# Mutating a minibinder against bacterial chorismate mutase

The target is bacterial chorismate mutase.

Target sequence: MEKVWVRGIRGAVTVSENSKSAICEATKELLLAIVRENEISPEDIISIIFSATPDLNAAFPAEAARQLGWLTVPLLCTTEIPVPGALEKCIRVLVHAYTSRKQEEVRHVYLREAVRLRPDLVSKDHSESG

Starting binder sequence: GYLEYLRRKRDSWLALYQQERGIYEKERGKMSPSLRKAKQEFFVGAEARIARKQKAVEEQEAREAAAANQ

All structures and binding outcomes here are computed predictions, and none comes from an experiment.

## Mutant 1

With the starting binder as the template, what does p.Gln19Arg/p.Glu41Leu do?

It is predicted to bind far worse. In the template, Gln19 hydrogen-bonds to the backbone of target Leu68 and rests against target Gly69, while Glu41 only grazes target Arg36. The mutant cannot be placed reliably, and either mutation could be responsible.

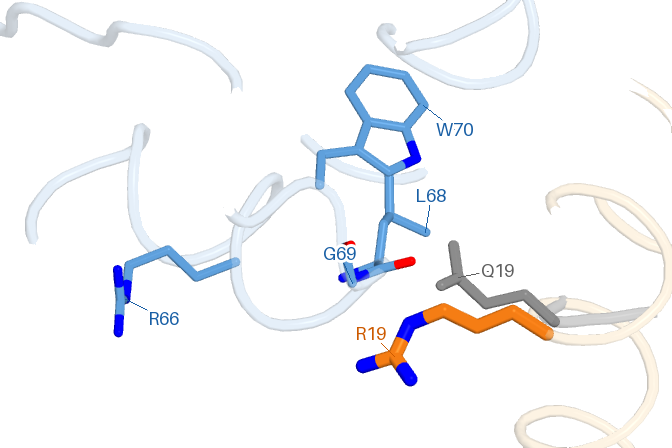
The site of p.Gln19Arg near target Leu68 and Gly69, with the old side chain gray, the new one orange and target residues blue. Throughout, dashed lines are the polar contacts of just the one model drawn; the description keeps to bonds found in a majority of the models.

## Mutant 2

How does p.Leu16Asn/p.Ala38Pro fare?

Predicted binding is severely impaired, leaving no dependable pose. Binder Leu16, in the first helix, packs against target Pro42, and binder Ala38, in the second, against target Glu29. Asparagine may suit a nonpolar contact poorly, and proline may distort the helix.

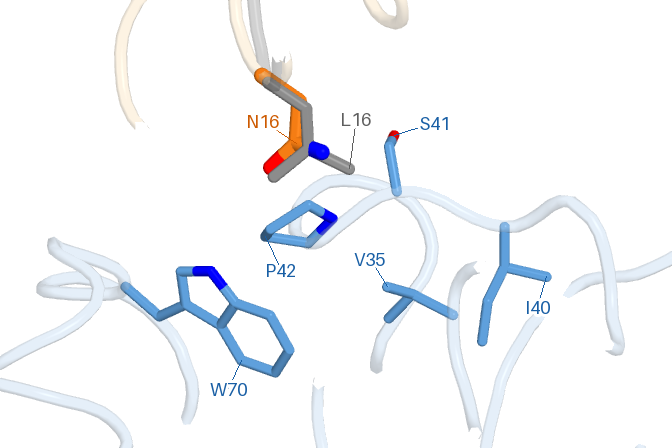
p.Leu16Asn near target Pro42, overlaid on the template's pose.

## Mutant 3

What follows from p.Gln19Asp/p.Leu35Tyr?

The pair is predicted to impair binding greatly, and its placement is uncertain. Binder Leu35 lies against target Glu25 and Lys28, where tyrosine may be too bulky. Aspartate, meanwhile, cannot donate the hydrogen bond that binder Gln19 gives the target's backbone.

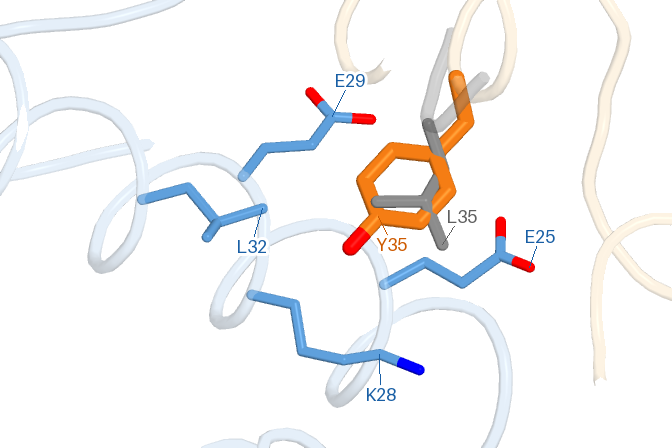
p.Leu35Tyr near target Glu25 and Lys28, overlaid on the template's pose.

## Mutant 4

What happens when two glutamates change in p.Glu20Val/p.Glu41Val?

This mutant is predicted to bind much worse, with no credible arrangement on the target. Binder Glu20 packs against target Leu68, which valine may be too short to reach. Branching close to the backbone also makes valine a weaker helix former at both sites.

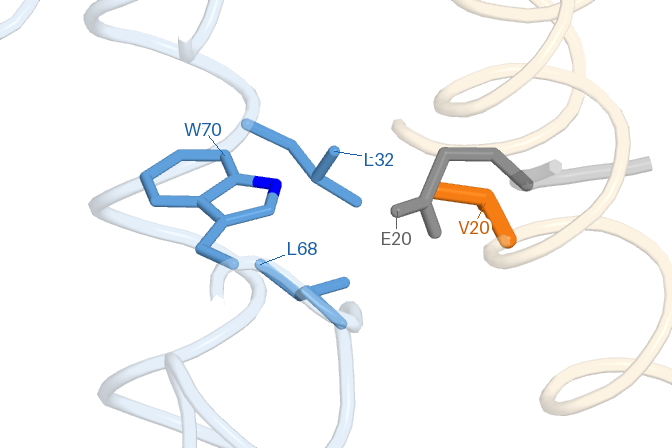
The site of p.Glu20Val near target Leu32, Leu68 and Trp70.

## Mutant 5

How does p.Gln19Lys/p.Phe42Val compare with the template?

It is predicted to bind far worse and has no trustworthy pose. The ring of binder Phe42 covers target Leu32 and Val35, a hydrophobic patch that valine would probably leave partly bare. The new charge at binder position 19 could also contribute.

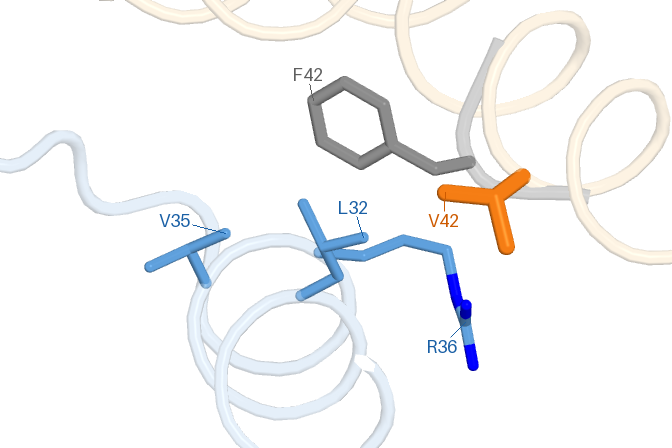
p.Phe42Val near target Leu32 and Val35, overlaid on the template's pose.

## Mutant 6

What is the effect of p.Ser34Arg/p.Arg36Lys?

These mutations are predicted to improve binding, and the mutant becomes the template. Binder Ser34 hydrogen-bonded to target Glu29, whereas Arg34 packs against target Arg112 despite their like charges. Binder position 36 makes no lasting contact with either side chain. Other interactions disappear, including a salt bridge from binder Arg8 to target Glu43, so the contacts do not readily explain the gain.

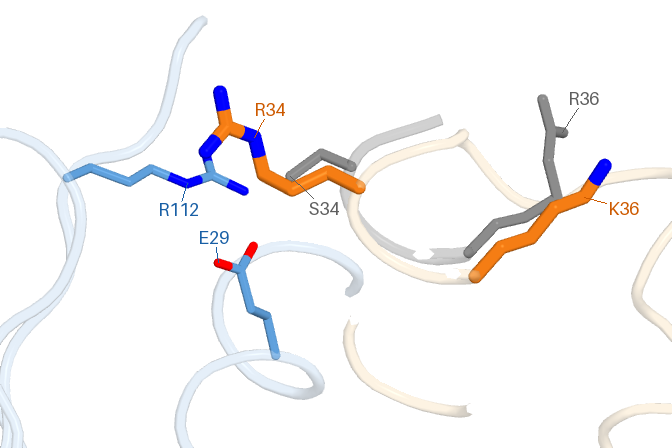
p.Ser34Arg/p.Arg36Lys with target Glu29 and Arg112.

## Mutant 7

Where does p.Arg34Tyr/p.Arg49Lys lead?

A large loss of binding is predicted, with no reliable pose. The template's Arg34 lies against target Arg112, and its Arg49 packs and forms a salt bridge with target Glu39. Lysine keeps that charge but lacks arginine's broad hydrogen-bonding group, which may matter, as may the change to tyrosine.

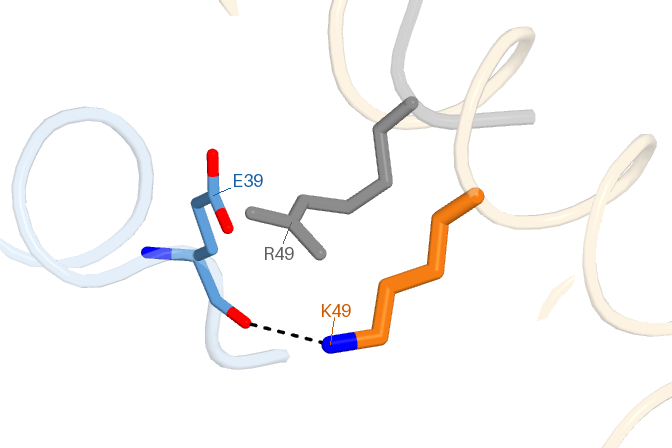
The site of p.Arg49Lys beside target Glu39.

## Mutant 8

What comes of p.Leu16Phe/p.Gly45Ser?

The mutant is predicted to bind far better and takes over as the template. Binder Leu16 touched target Ser41 and Pro42; Phe16 keeps both and also reaches target Val35 and Trp70. Binder Ser45 packs against target Arg36, where glycine made no steady contact. Fuller packing at one or both sites probably outweighs the hydrogen bonds lost from binder Ser12 to target Ser41 and from binder Gln19 to target Leu68.

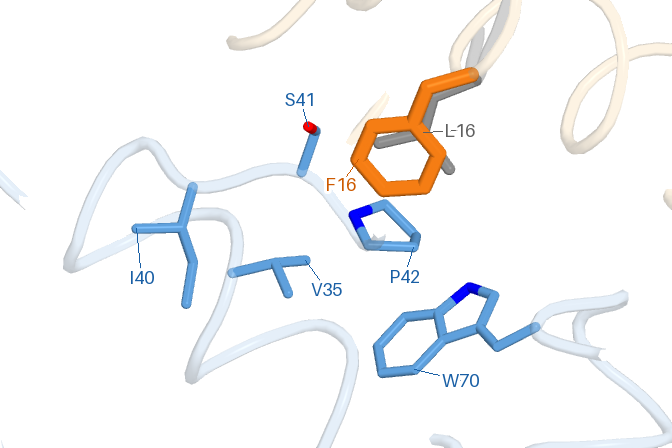
p.Leu16Phe among target Val35, Ser41, Pro42 and Trp70.

## Mutant 9

How does the new template respond to p.Tyr2Arg/p.Leu35Ala?

It is predicted to bind worse. Binder Arg2 loses the contact tyrosine had with target Met1, and binder Ala35 still touches target Glu25 but no longer Lys28. The backbone hydrogen bond from binder Ser32 to target Glu25 also goes, suggesting that this end of the interface loosens.

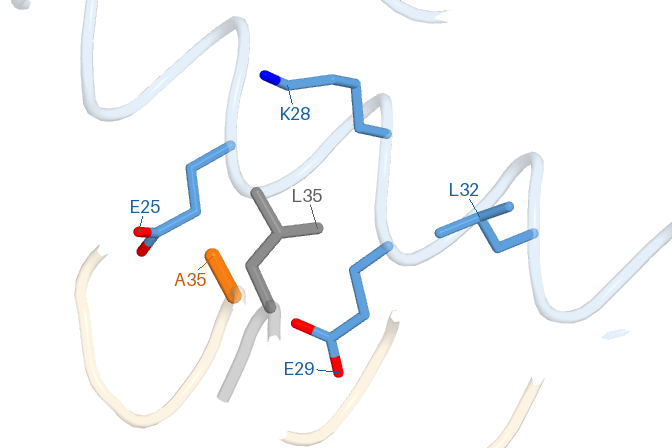
p.Leu35Ala near target Glu25 and Lys28.

## Mutant 10

What does p.Leu35Gln/p.Arg49Glu do?

It is predicted to impair binding sharply. Binder Glu49 replaces a salt bridge to target Glu39 with a neighboring negative charge, a likely source of repulsion. Binder Gln35 keeps leucine's contact with target Glu25 but loses Lys28, and binder Ala38 comes away from target Glu29.

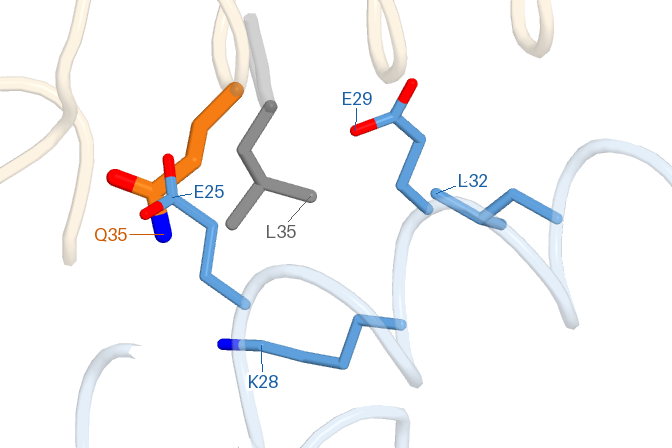
p.Leu35Gln near target Glu25, Lys28 and Glu29.

## Mutant 11

What is the outcome of p.Lys9Ala/p.Glu20Asn?

Much worse binding is predicted. Alanine removes the salt bridge between binder Lys9 and target Asp44. Binder Glu20 packed against target Leu68 and hydrogen-bonded to target Trp70, but the shorter asparagine merely brushes Leu68. Both losses plausibly count.

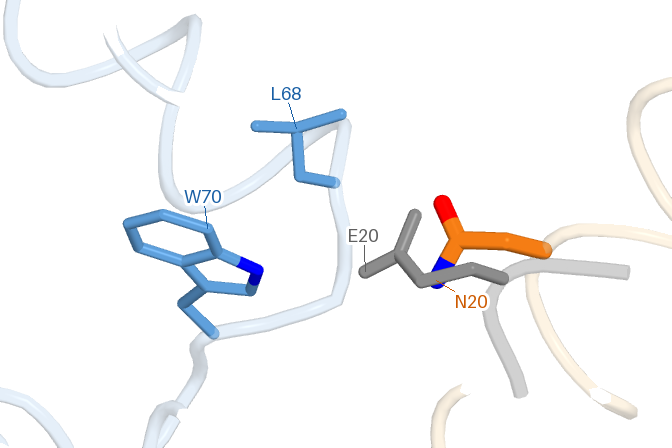
p.Glu20Asn near target Leu68 and Trp70.

## Mutant 12

How does p.Phe16Ala/p.Leu35Asn perform?

This mutant is predicted to bind far worse and finds no convincing pose. Alanine would vacate most of the space binder Phe16 fills between target Val35, Pro42 and Trp70. Asparagine probably cannot match the nonpolar packing of binder Leu35 along target Glu25 and Lys28.

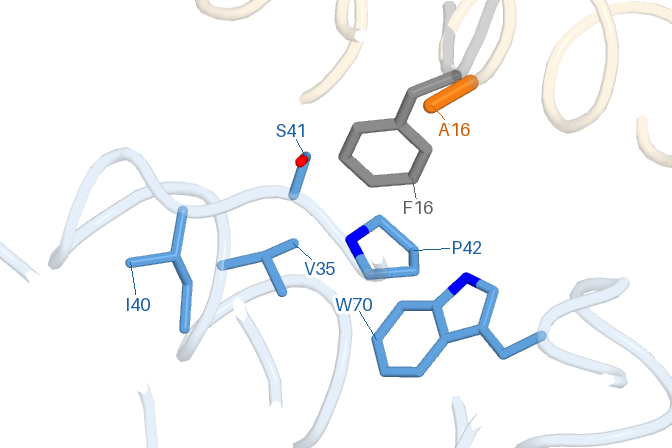
p.Phe16Ala near target Val35, Pro42 and Trp70, overlaid on the template's pose.

## Mutant 13

What about p.Phe16Ser/p.Gln19Arg?

These mutations are predicted to impair binding heavily, leaving the pose unresolved. Small, polar serine seems a poor substitute for the binder's ring against target Pro42 and Trp70. One helical turn away, arginine displaces the glutamine that hydrogen-bonds to the backbone of target Gly69.

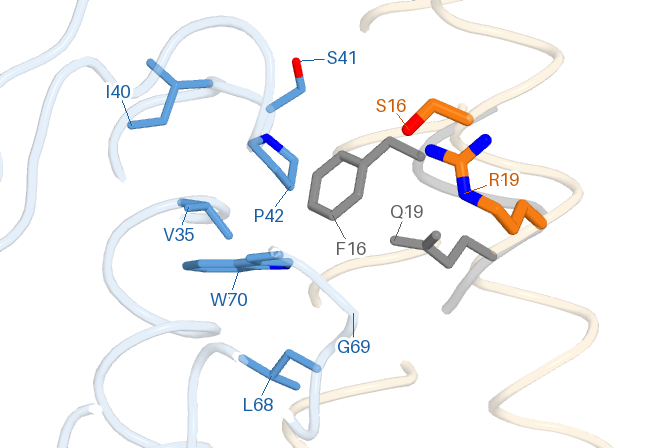
The sites of p.Phe16Ser/p.Gln19Arg near target Pro42, Gly69 and Trp70.

## Mutant 14

What results from p.Phe16Leu/p.Gly22Glu?

The mutant is predicted to bind worse. Binder Leu16 retains target Ser41 and Pro42 but gives up Val35 and Trp70. Neither glycine nor glutamate at binder position 22 makes a steady contact, so the missing ring is the likelier cause, though it is not tested alone.

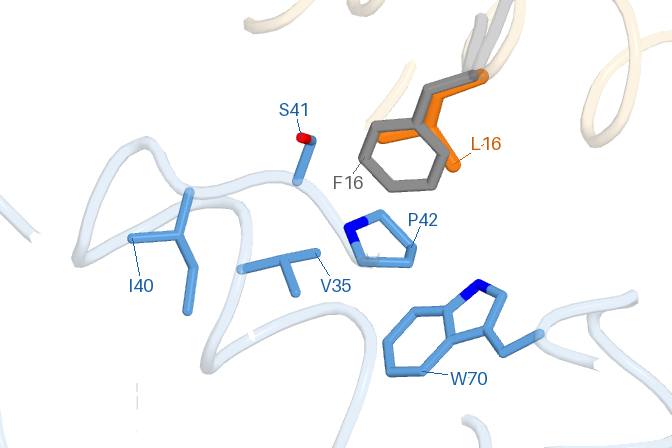
p.Phe16Leu among target Val35, Ser41, Pro42 and Trp70.

## Mutant 15

What do the two lysines of p.Ser12Lys/p.Leu35Lys bring?

They are predicted to impair binding drastically, and no reliable pose emerges. Binder Ser12 hydrogen-bonds to target Glu43, where a long side chain may not fit. At binder position 35, lysine could pair with target Glu25, but it would also put a positive charge near target Lys28 in place of leucine's packing.

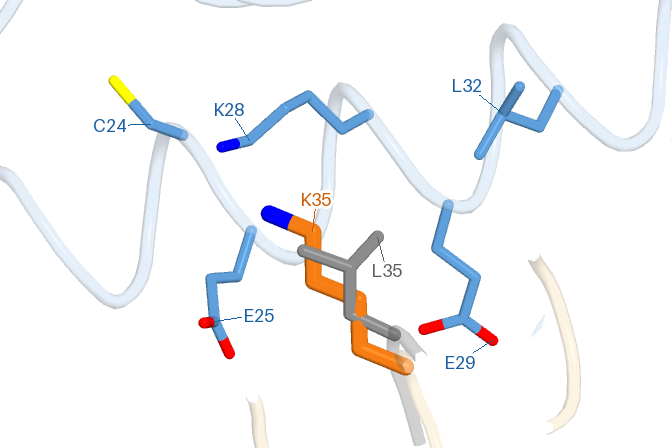
p.Leu35Lys near target Glu25 and Lys28, overlaid on the template's pose.

## Mutant 16

How does p.Lys9Arg/p.Lys39Tyr turn out?

It is predicted to bind better and becomes the template. Binder Lys9 formed a salt bridge with target Asp44, while Arg9 bridges both Glu43 and Asp44. Binder Tyr39 keeps lysine's contact with target Leu32 and adds Leu68. Elsewhere, binder Gln19 regains its hydrogen bond to target Leu68, and binder Ala38 meets target Leu32. Broader charge pairing and hydrophobic coverage may both help.

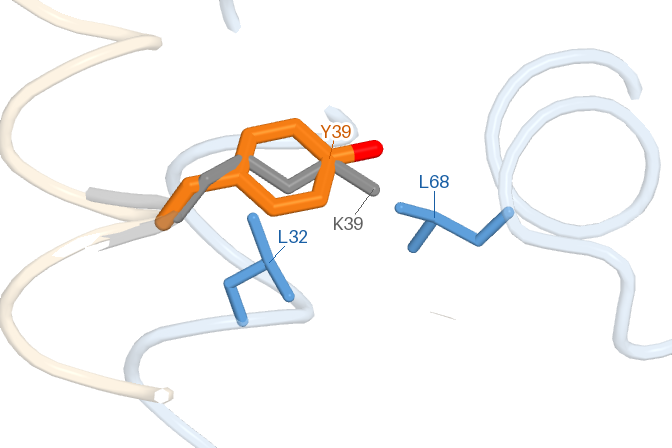
p.Lys39Tyr with target Leu32 and Leu68.

## Mutant 17

What difference does p.Glu20Met/p.Glu41Asn make?

Predicted binding is essentially unchanged, so the template stays. Binder Met20 trades a hydrogen bond to target Trp70 for packing on Leu68. Binder Asn41 still touches target Arg36, without glutamate's salt bridge. Neither polar interaction appears essential, perhaps because the new packing compensates.

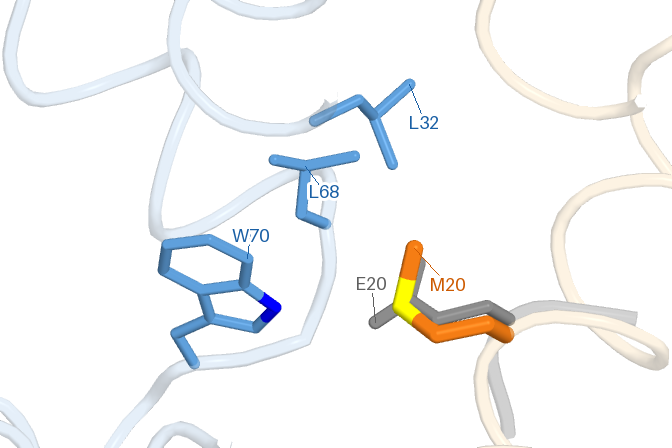
p.Glu20Met near target Leu68 and Trp70.

## Mutant 18

How is binding affected by p.Gln19Met/p.Met31Leu?

The mutant is predicted to bind about as well as the template, which is kept. Binder Met19 still rests on target Gly69 but loses glutamine's hydrogen bonds to the backbone of Leu68 and Gly69. In the binder's loop, Leu31 drops a faint contact with target Glu25. An uncharged side chain of similar length may be enough at binder position 19.

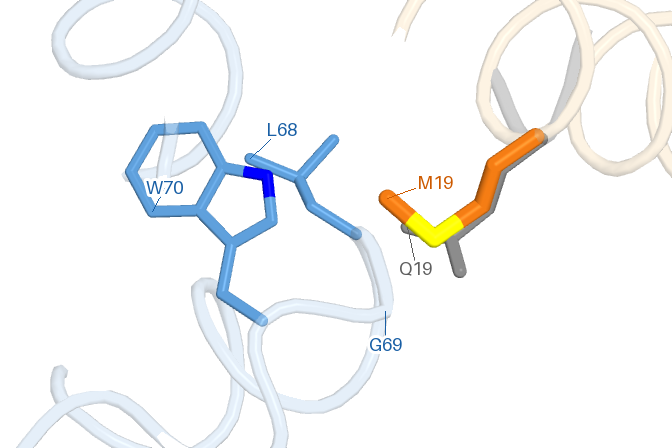
p.Gln19Met near target Leu68 and Gly69.

## Mutant 19

What does p.Glu20Gln/p.Glu27Asp do?

It is predicted to leave binding much the same, and is not carried forward. Binder Gln20 hydrogen-bonds to the backbone of target Leu68 instead of to Trp70, while binder Gln19 loses its own bond to Leu68, so the exchanges may cancel. Binder position 27 has no steady contact before or after.

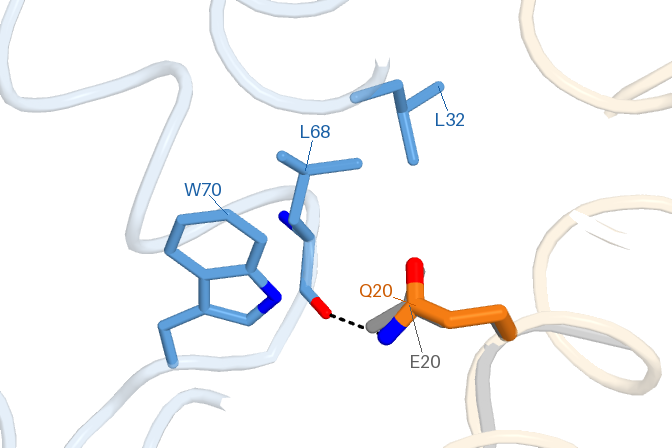
p.Glu20Gln near target Leu68 and Trp70.

## What the target asks of a binder

The best design is mutant 16, which carries p.Lys9Arg/p.Leu16Phe/p.Ser34Arg/p.Arg36Lys/p.Lys39Tyr/p.Gly45Ser. It is predicted to bind far better than the starting binder, with a confidently modelled interface.

Final binder sequence: GYLEYLRRRRDSWLAFYQQERGIYEKERGKMSPRLKKAYQEFFVSAEARIARKQKAVEEQEAREAAAANQ

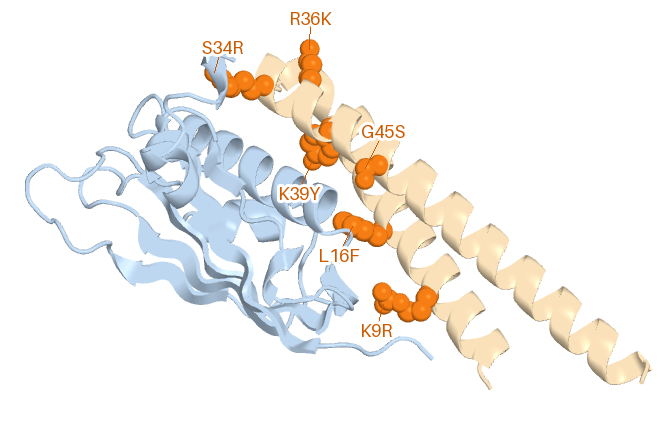
The final complex, with the target pale blue, the binder pale orange and side chains that differ from the start as orange spheres.

Because the mutations come in pairs, preferences at single positions are inferences. The predictions favor aromatic rings over the target's hydrophobic surface: binder Phe16 against Val35, Pro42 and Trp70, binder Tyr39 against Leu32 and Leu68, and binder Phe42 against Leu32 and Val35. They also favor leucine at binder position 35, along target Glu25 and Lys28, since every mutant that replaces it fares worse.

Around this core, the predictions favor binder Arg9 facing target Glu43 and Asp44, and binder Arg49 facing target Glu39. Small serines suit binder positions 12 and 45, beside target Glu43 and Arg36 respectively. Binder position 19 accepts glutamine or methionine near target Gly69, and position 20 accepts the similarly long glutamate, glutamine or methionine near target Leu68.

The binder changes to avoid, by these predictions, are smaller side chains at 16 or 42, a charge at 19, short side chains at 20, valine or leucine at 41, an acid at 49, and proline within the second helix.